The target is a DUF6504 domain-containing protein from an unclassified Austwickia, and the sequence used here may be just one domain of it.

Target sequence: MRCMNEPIAVVLDEDVPVAFTWRGRSYVVREVLDHWRERRAWWRTALEAGDLVAEDLEERVWRVAASPGRALATGVYDLGRSRAWRLVRIAD

The binder is a nanobody, starting from this design: QVQLVESGGGSAQPGGSLRLSCAVSGSINSSSILGWFRQAPGKQRELVARIYKADGFTNYADSVKGRFTISRDNGWNTVYLQSNSLKPEDSAVYYCNVLDINVDEGRLYKYWGQGTQVTVSS

Predicted structure:
């Protein structure tokens, strides 16, 4: 797994990701593999300084199989949502 | 605005075949997903098959794998469901569905047809 922290735009169908844009490329979600919540480690210091509320510390993560199309291989992407959507990790 | 009109429903005997068609009027985005759902009396609507406009990828509900095939014409004006080896359990109203996805604008529109009845005699 490669760790990322890059902004993405996500299209939702009843709160479930169905597509996203990353680095100007569109990806269509083929399968939601899992979803869970995790804490964002990088801003724990800001919470200790009183700059953030507890909701800012948690991220709902969606692990999806998605493809940019054009015969490119399906990849596995962890899409995280807190206040905004971010690409958290890329598998393989 | 997208409109969907299903056709090709009717009666079949067990082991028979039907080909459903969905006429798609209007333009849909290249990231869009087209599919077939079905609903039997007293049951929830369930996915049957999907096809992805971006690359033609398909997937199927387990209950229809190997028996049903989703396809389309070259212009994406019609989506088909070839339904072979029909069983009484396949009896339902079949709905065409389009998820029209504009990823750049972050917008999604869902469209449904009126449905076409498939009846497989017991």
């Amino acid at each position: 797994m490669r760790c990322m922290n890059e902004p993405i735009a996500v299209v939702l169908d009843e709160d479930v990701p169905v597509a996203f844009t990353w680095r100007g490329r569109s990806y269509v979600v083929r399968e939601v593999l899992d979803h869970w919540r995790e804490r964002r480690a990088w801003w724990r210091t800001a919470l200790e300084a009183g700059d953030l509320v507890a909701e800012d510390l948690e991220e709902r993560v969606w692990r999806v199989a998605a493809s940019p199309g054009r015969a490119l291989a399906t990849g596995v992407y962890d899409l995280g949502r807190s206040r905004a959507w971010r690409l958290v990790r890329i598998a393989d | 605005q997208v409109q969907l009109v299903e056709s090709g429903g009717g009666s079949a005997q067990p082991g028979g075949s039907l080909r459903l068609s969905c006429a798609v009027s209007g333009s849909i985005n290249s990231s869009s997903i087209l599919g077939w759902f079905r609903q039997a009396p007293g049951k929830q609507r369930e996915l049957v098959a999907r096809i992805y406009k971006a690359d033609g990828f398909t997937n199927y509900a387990d209950s229809v794998k190997g028996r049903f095939t989703i396809s389309r014409d070259n212009g994406w004006n019609t989506v088909y469901l070839q339904s072979n080896s029909l069983k009484p359990e396949d009896s339902a109203v079949y709905y065409c569905n389009v998820l029209d996805i504009n990823v750049d604008e972050g917008r999604l529109y869902k469209y449904w047809g009126q449905g076409t009845q498939v009846t497989v005699s017991s």

The site on the target spans strand residues Val10 to Asp13, Val18 to Thr21, Ser26, Val28 to Arg30 and Ser67, plus loop residues Glu14, Pro68 to Arg70 and Thr74. Numbering is sequential along each chain, with no antibody scheme.

All structures and effects on binding here are a prediction model's educated guesses, not measurements. Every change is in the nanobody, and each mutant is compared with the baseline, the best design so far.

Problem: What do Val103→Arg and Leu108→Arg do in CDR3?

Solution: The modelled interface deteriorates, and the mutant cannot be placed reliably. Val103 lies against the target's Ala19, Phe20, Thr21 and Ser26, and Leu108 against its Val11 and Asp13. Long, charged side chains may fit poorly in one or both spots.

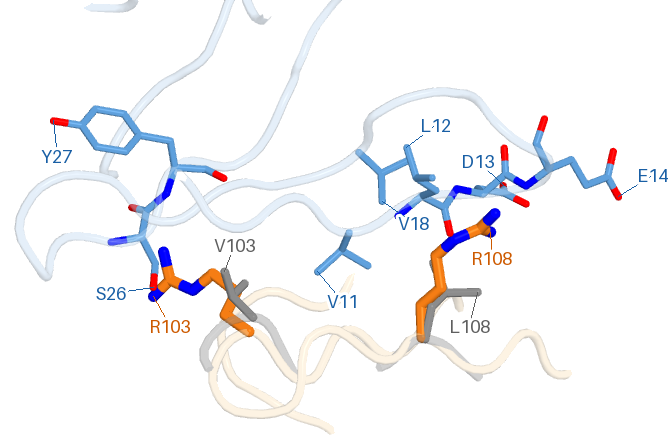
Val103→Arg and Leu108→Arg, laid onto the baseline pose near target Val11, Asp13 and Ser26, with old side chains gray, new ones orange and target residues blue. Each close-up shows one of several predicted models, with close polar atoms joined by dashes; the text counts only contacts that most of the models share.

Problem: How about Ala54→Tyr and Phe57→Arg in CDR2, with Arg107→Glu and Leu108→Phe in CDR3?

Solution: This mutant is far less likely to bind, by the model, which finds no trustworthy pose. Phe57 rests against the target's Arg30, so an arginine there could be repelled. The other changes add bulk or reverse a charge, and any could contribute.

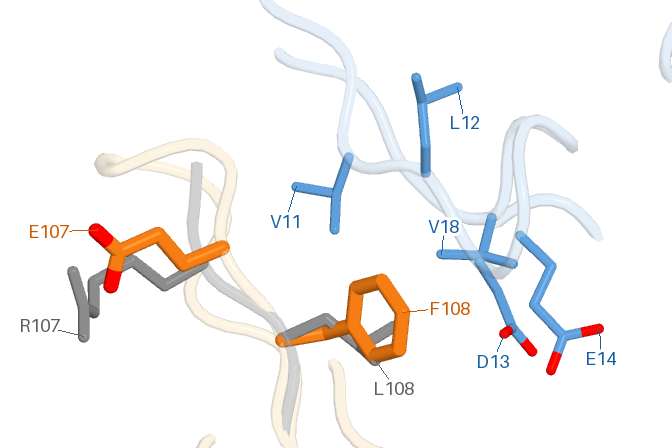
Leu108→Phe and Arg107→Glu, laid onto the baseline pose near target Val11, Asp13 and Glu14.

Problem: What follows from Tyr52→Phe in CDR2?

Solution: The modelled interface improves, and Phe52 enters the baseline. Both rings contact the target's Val28 and Arg30, so the gain may come from shedding a hydroxyl in greasy surroundings. Some CDR3 contacts fade, while the binder's Arg50 gains a hydrogen bond to the backbone of target Arg30, and its Asp104 one to target Ser26.

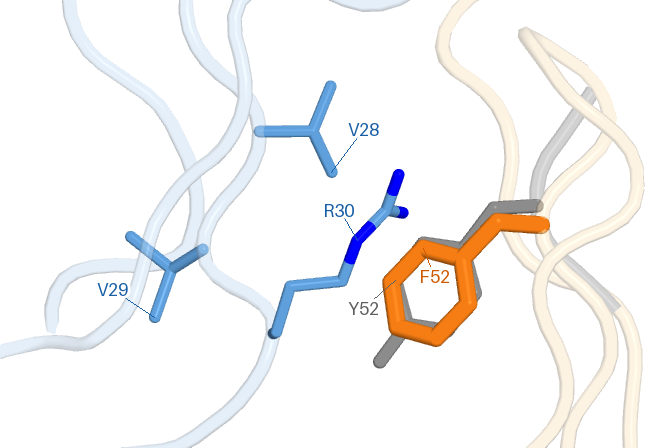
Tyr52→Phe beside target Val28, Val29 and Arg30.

Problem: What if Arg50→Gln, Phe52→Tyr and Asp55→Thr in CDR2 join Gly106→Leu in CDR3?

Solution: The modelled interface deteriorates sharply, leaving no dependable pose. The changes remove both Arg50, which bonds to the backbone of target Arg30, and Asp55, which forms a salt bridge with its side chain. Losing that grip is a plausible cause, though the added bulk at 106 could matter too.

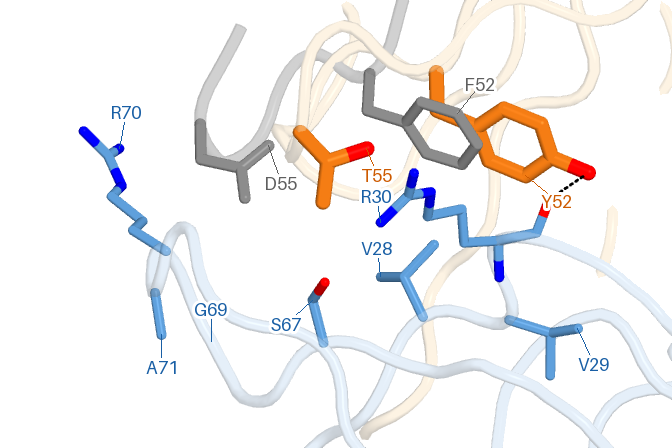
Phe52→Tyr and Asp55→Thr near target Val28, Arg30 and Ser67.

Problem: How does Ser31→Leu in CDR1 fare with Phe57→Gly in CDR2?

Solution: The mutant is more likely to bind, by the model, and both changes are kept. Ser31 only grazes the target's Val28, whereas leucine covers its Ser26, Tyr27 and Val28. Gly57 gives up most contact with target Arg30, and Arg50 loses its bond there. However, the binder's Ala54 gains a backbone hydrogen bond with target Arg70, and Asp55 bonds to target Ser67. Better nonpolar coverage, a resettled CDR2 or both could be responsible.

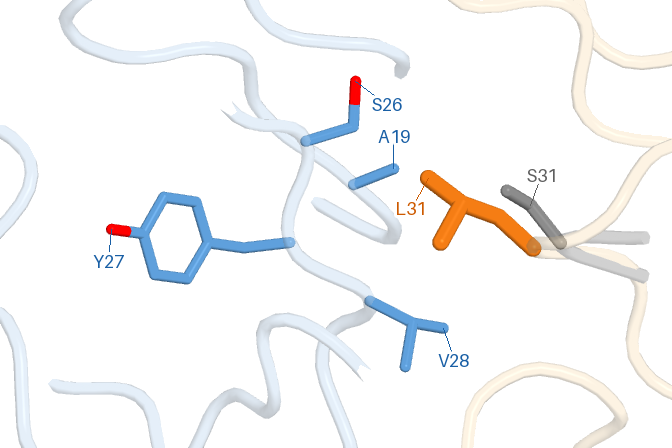
Ser31→Leu next to target Ser26, Tyr27 and Val28.

Problem: What comes of Gly57→Asp in CDR2 and Arg107→Tyr in CDR3?

Solution: By the model, binding becomes much less likely. Asp57 forms no salt bridge with the target's nearby Arg30, and Tyr107, like the arginine, only brushes target Val11. The binder's Asp55 loses its hydrogen bond to target Ser67, but the contacts hardly explain so large a drop.

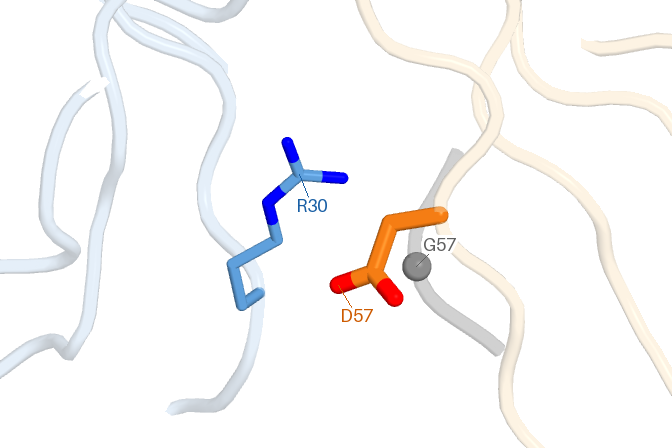
Gly57→Asp near target Arg30.

Problem: What happens in CDR1 with Leu31→Asn and Ile33→Tyr?

Solution: The modelled interface deteriorates badly. Asn31 still meets the target's Val28 but lets go of Ser26 and Tyr27, while Tyr33 trades contact with Val28 for a hydrogen bond to target Arg30. The CDR2 bonds to target Ser67 and Arg70 also vanish. One new polar link seems poor compensation for the lost nonpolar cover.

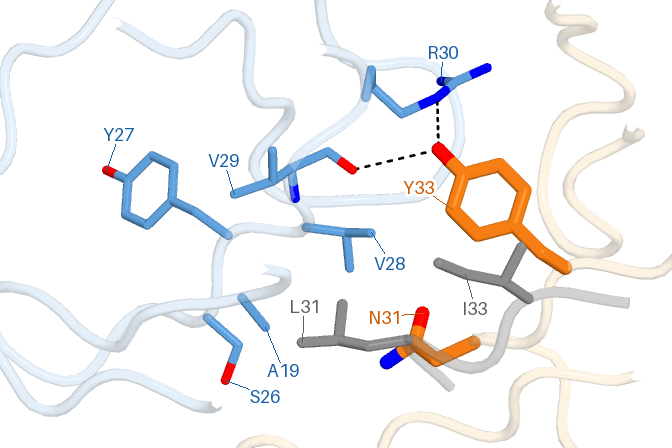
Leu31→Asn and Ile33→Tyr along target Ser26 to Arg30.

Problem: And Leu31→Trp on its own?

Solution: The modelled interface is about as good as before, so leucine stays. Tryptophan keeps the contacts with the target's Ser26, Tyr27 and Val28 and reaches its Pro68 and Gly69. There appears to be room for a large ring, but no reward for it.

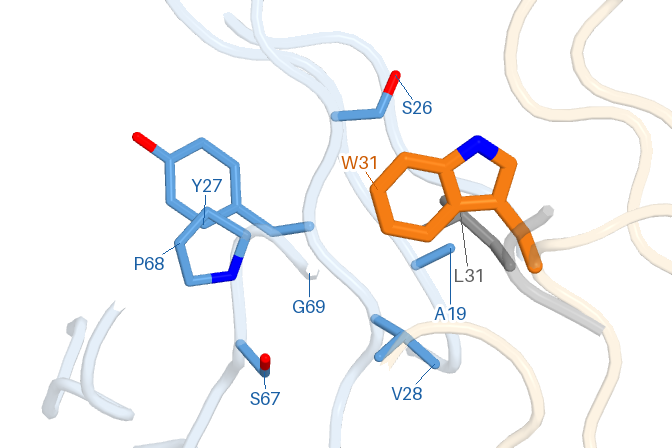
Leu31→Trp between target Ser26 to Val28 and Ser67 to Gly69.

Problem: What about Gly57→Tyr and Thr58→Trp in CDR2, plus Val103→Ile and Leu108→Tyr in CDR3?

Solution: The model rates this mutant far less likely to bind. Tyr57 leans on the target's Arg30, Ile103 adds contact with its Ala19 and Phe20, and Tyr108 spreads over its Val11 and Leu12 and hydrogen-bonds to Asp13. Yet Trp58 finds no lasting partner, Leu31 leaves target Ser26, and Ala54 loses its bond to target Arg70. The added bulk may unsettle the fit despite the new contacts.

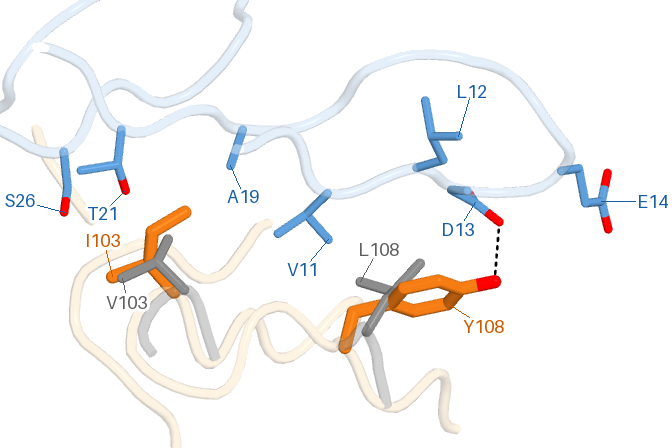
Val103→Ile and Leu108→Tyr near target Val11 to Asp13, Ala19 and Ser26.

Problem: Where do Ala54→Ile in CDR2 and Val103→Ile in CDR3 lead?

Solution: The predicted chance of binding holds about level, and the baseline stands. Position 54 exchanges its contact with target Val28 and its bond to Arg70 for contact with target Pro68 and Gly69. Position 103 goes from resting on target Ser26 to skimming it and its neighbours. Gains and losses may simply cancel.

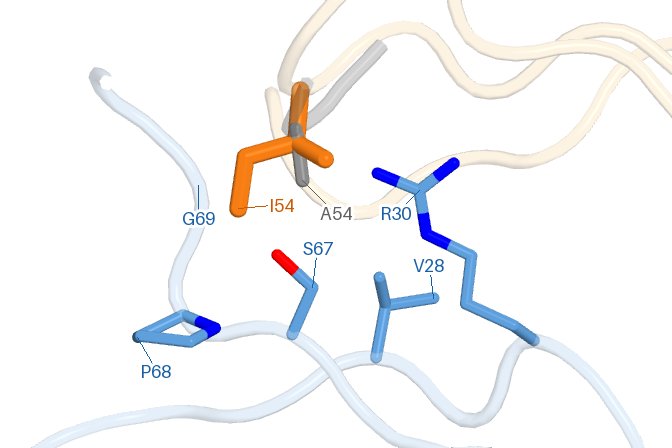
Ala54→Ile near target Val28, Pro68 and Gly69.

Problem: What is the effect of Leu31→Gly and Ile33→His in CDR1, with Arg107→Thr and Leu108→Val in CDR3?

Solution: A large deterioration of the modelled interface follows. His33 still meets the target's Val28, Val108 still meets its Asp13, and Thr107 stays peripheral. Gly31, however, abandons nearly all of leucine's contact with target Ser26 to Val28. That is a reasonable suspect, though contacts are lost elsewhere too, including Ile101's with target Ala19.

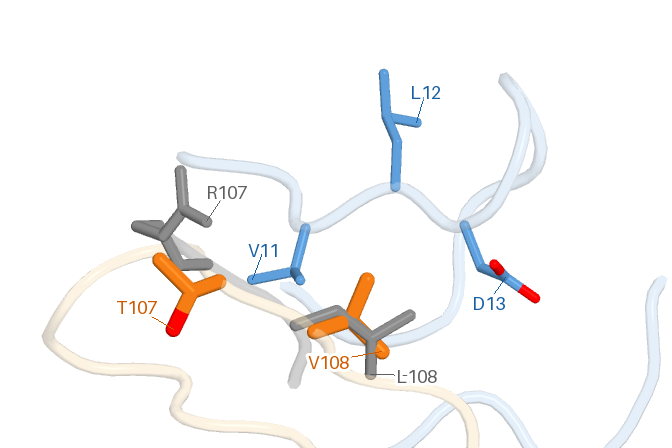
Leu108→Val and Arg107→Thr beside target Val11, Leu12 and Asp13.

Problem: What if Ala54→Ile and Val103→Ile come with Leu99→Phe and Gly106→Ala in CDR3?

Solution: The modelled interface improves, and all four changes carry forward. Ile54 now spans the target's Val28, Ser67, Pro68 and Gly69, while the three CDR3 positions make only glancing contact. The binder's Lys110 loses its salt bridge to target Glu14 but keeps the one to Asp13. Since the isoleucine pair alone was neutral, Phe99, Ala106 or both seem to help, perhaps by shaping CDR3.

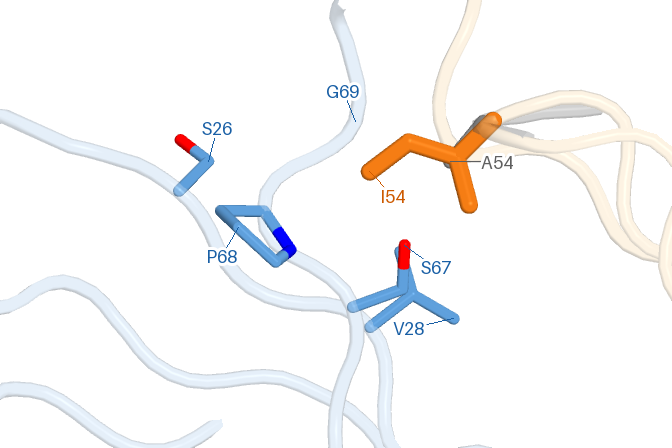
Ala54→Ile among target Val28, Ser67, Pro68 and Gly69.

Problem: What do Thr58→Val in CDR2 and Ile103→Thr in CDR3 bring?

Solution: The modelled interface is essentially unchanged in quality, and neither is kept. Position 58 stays at the fringe of target Arg30. Thr103 replaces isoleucine's loose contacts with a hydrogen bond to target Ser26, suggesting that this spot accepts a small polar side chain too.

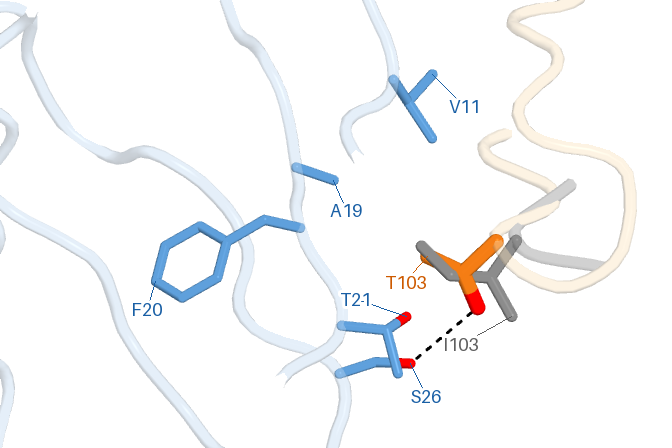
Ile103→Thr near target Ala19, Thr21 and Ser26.

Problem: How does the nanobody respond to Asp55→Tyr in CDR2?

Solution: It is far less likely to bind, by the model, and no convincing pose emerges. Asp55 pairs with the target's Arg30 and hydrogen-bonds to its Ser67. A bulky, neutral ring cannot form that salt bridge, and this lone change suggests that the small acid is an anchor.

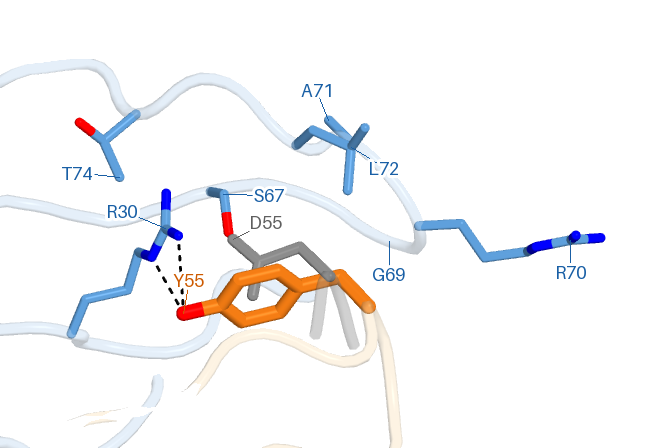
Asp55→Tyr near target Arg30, Ser67 and Gly69.

Problem: What results from Ile54→Ser in CDR2 and Lys110→Phe in CDR3?

Solution: The modelled interface deteriorates severely, and the nanobody's placement becomes uncertain. Serine is probably too small and polar to replace Ile54 between the target's Val28 and Pro68, while phenylalanine cannot keep Lys110's salt bridge to target Asp13. Either loss could be behind the drop.

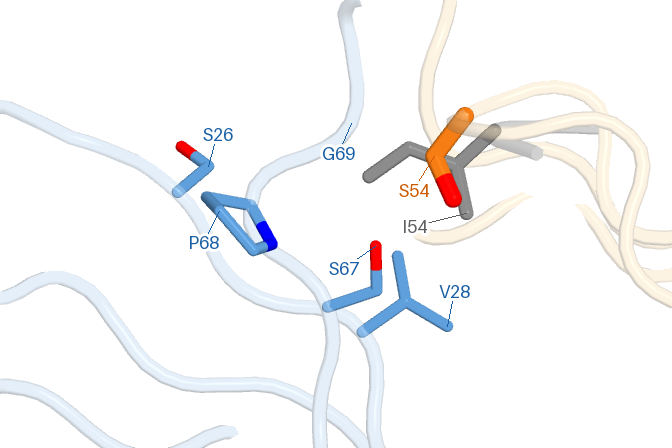
Ile54→Ser near target Val28 and Ser67 to Gly69.

Problem: What about Ile54→Val alone?

Solution: Binding is less likely, by the model, so isoleucine remains. Valine keeps the target's Val28 and Gly69 but loses Ser67 and Pro68, and the binder's Leu31 slips off Val28. In this baseline, isoleucine's extra carbon appears to fill useful space.

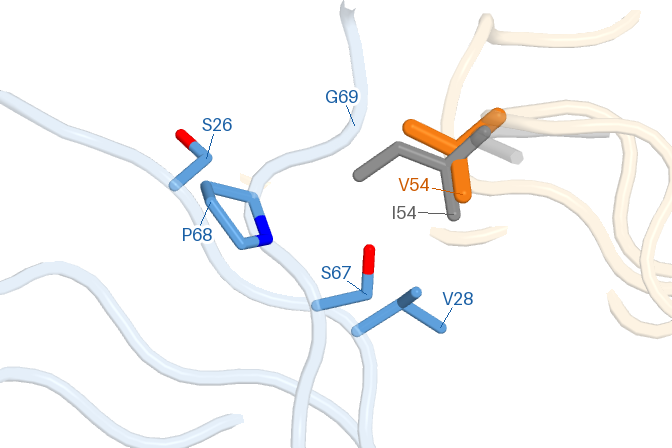
Ile54→Val beside target Val28, Ser67, Pro68 and Gly69.

Problem: How do Arg50→Lys, Asp55→Glu and Thr58→Glu in CDR2 combine with Asn102→Glu in CDR3?

Solution: The modelled interface suffers a steep deterioration. Glu55 keeps the salt bridge to target Arg30 but not the hydrogen bond to Ser67, and the binder's Ile54 loses target Ser67 and Pro68. Lys50 and Glu58 remain marginal, and Glu102 has no stable target contact. The longer acid at 55 may displace the loop, though the other changes cannot be excluded.

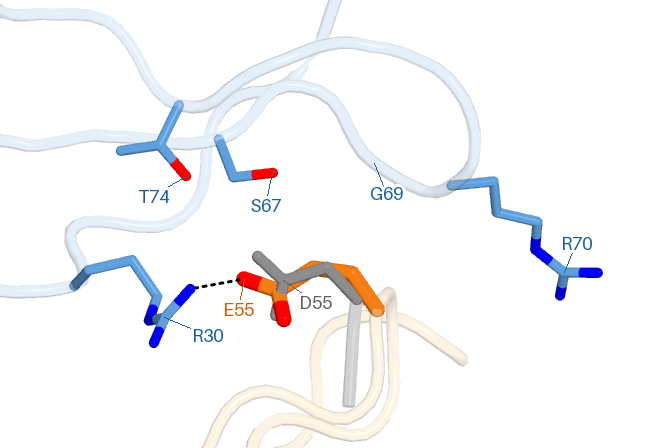
Asp55→Glu among target Arg30, Ser67 and Gly69.

Problem: What does Ile101→Thr do in CDR3?

Solution: The mutant is less likely to bind, by the model. Isoleucine touches both the target's Val11 and its Ala19, whereas threonine holds only Val11. A shorter, more polar side chain probably covers this hydrophobic patch less well.

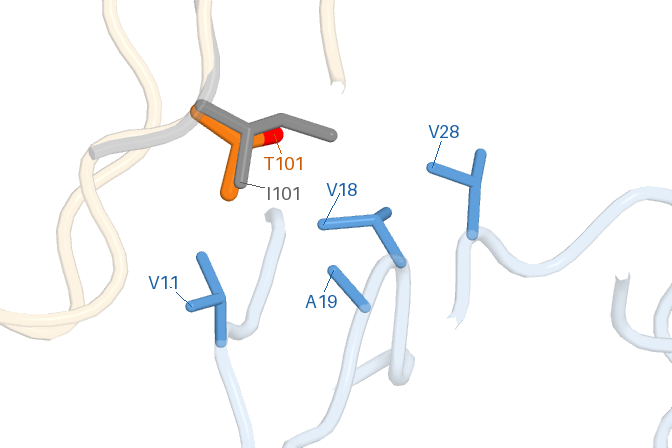
Ile101→Thr near target Val11, Val18 and Ala19.

Problem: What is the result of Phe99→Tyr in CDR3?

Solution: The model sees about the same likelihood of binding, and Phe99 stays. Tyrosine makes fuller contact with the target's Asp13 and hydrogen-bonds to it. That bond may only repay the cost of pulling both groups away from water.

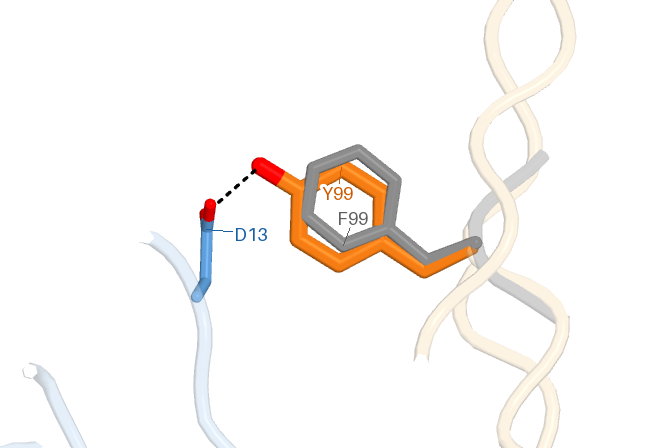
Phe99→Tyr beside target Asp13.

The best design overall carries Ser31→Leu, Tyr52→Phe, Ala54→Ile, Phe57→Gly, Leu99→Phe, Val103→Ile and Gly106→Ala. By the model it is far more likely to bind than the start, although confidence in its interface is only moderate.

Final sequence: QVQLVESGGGSAQPGGSLRLSCAVSGSINSLSILGWFRQAPGKQRELVARIFKIDGGTNYADSVKGRFTISRDNGWNTVYLQSNSLKPEDSAVYYCNVFDINIDEARLYKYWGQGTQVTVSS

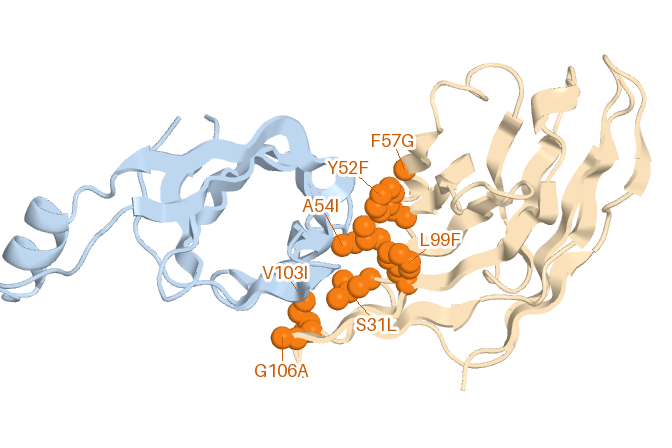
The final complex, with the target pale blue, the binder pale orange and side chains that differ from the start as orange spheres.

For this target, the predictions favor a hydrophobic cluster around its Val28. The binder supplies leucine at 31 (tryptophan does about as well), isoleucine at 33, phenylalanine at 52 and isoleucine at 54, which also reaches the target's Ser67 to Gly69. Next to this cluster, they favor a short acid, Asp55, engaging target Arg30 and Ser67.

In CDR3, the favored arrangement has hydrophobic Ile101 across target Val11 and Ala19, with Leu108 and positively charged Lys110 at target Asp13, though those two are never changed alone. Positions 99 and 103 look more tolerant, accepting tyrosine and threonine respectively.

The predictions argue against a bulky neutral ring at 55, a shorter side chain at 54 and a smaller, polar one at 101. Less certainly, since the changes come in groups, they discourage small or polar residues at 31, charged ones at 57 and arginines at 103 and 108. Extra contacts or hydrogen bonds alone do not reliably improve the modelled interface.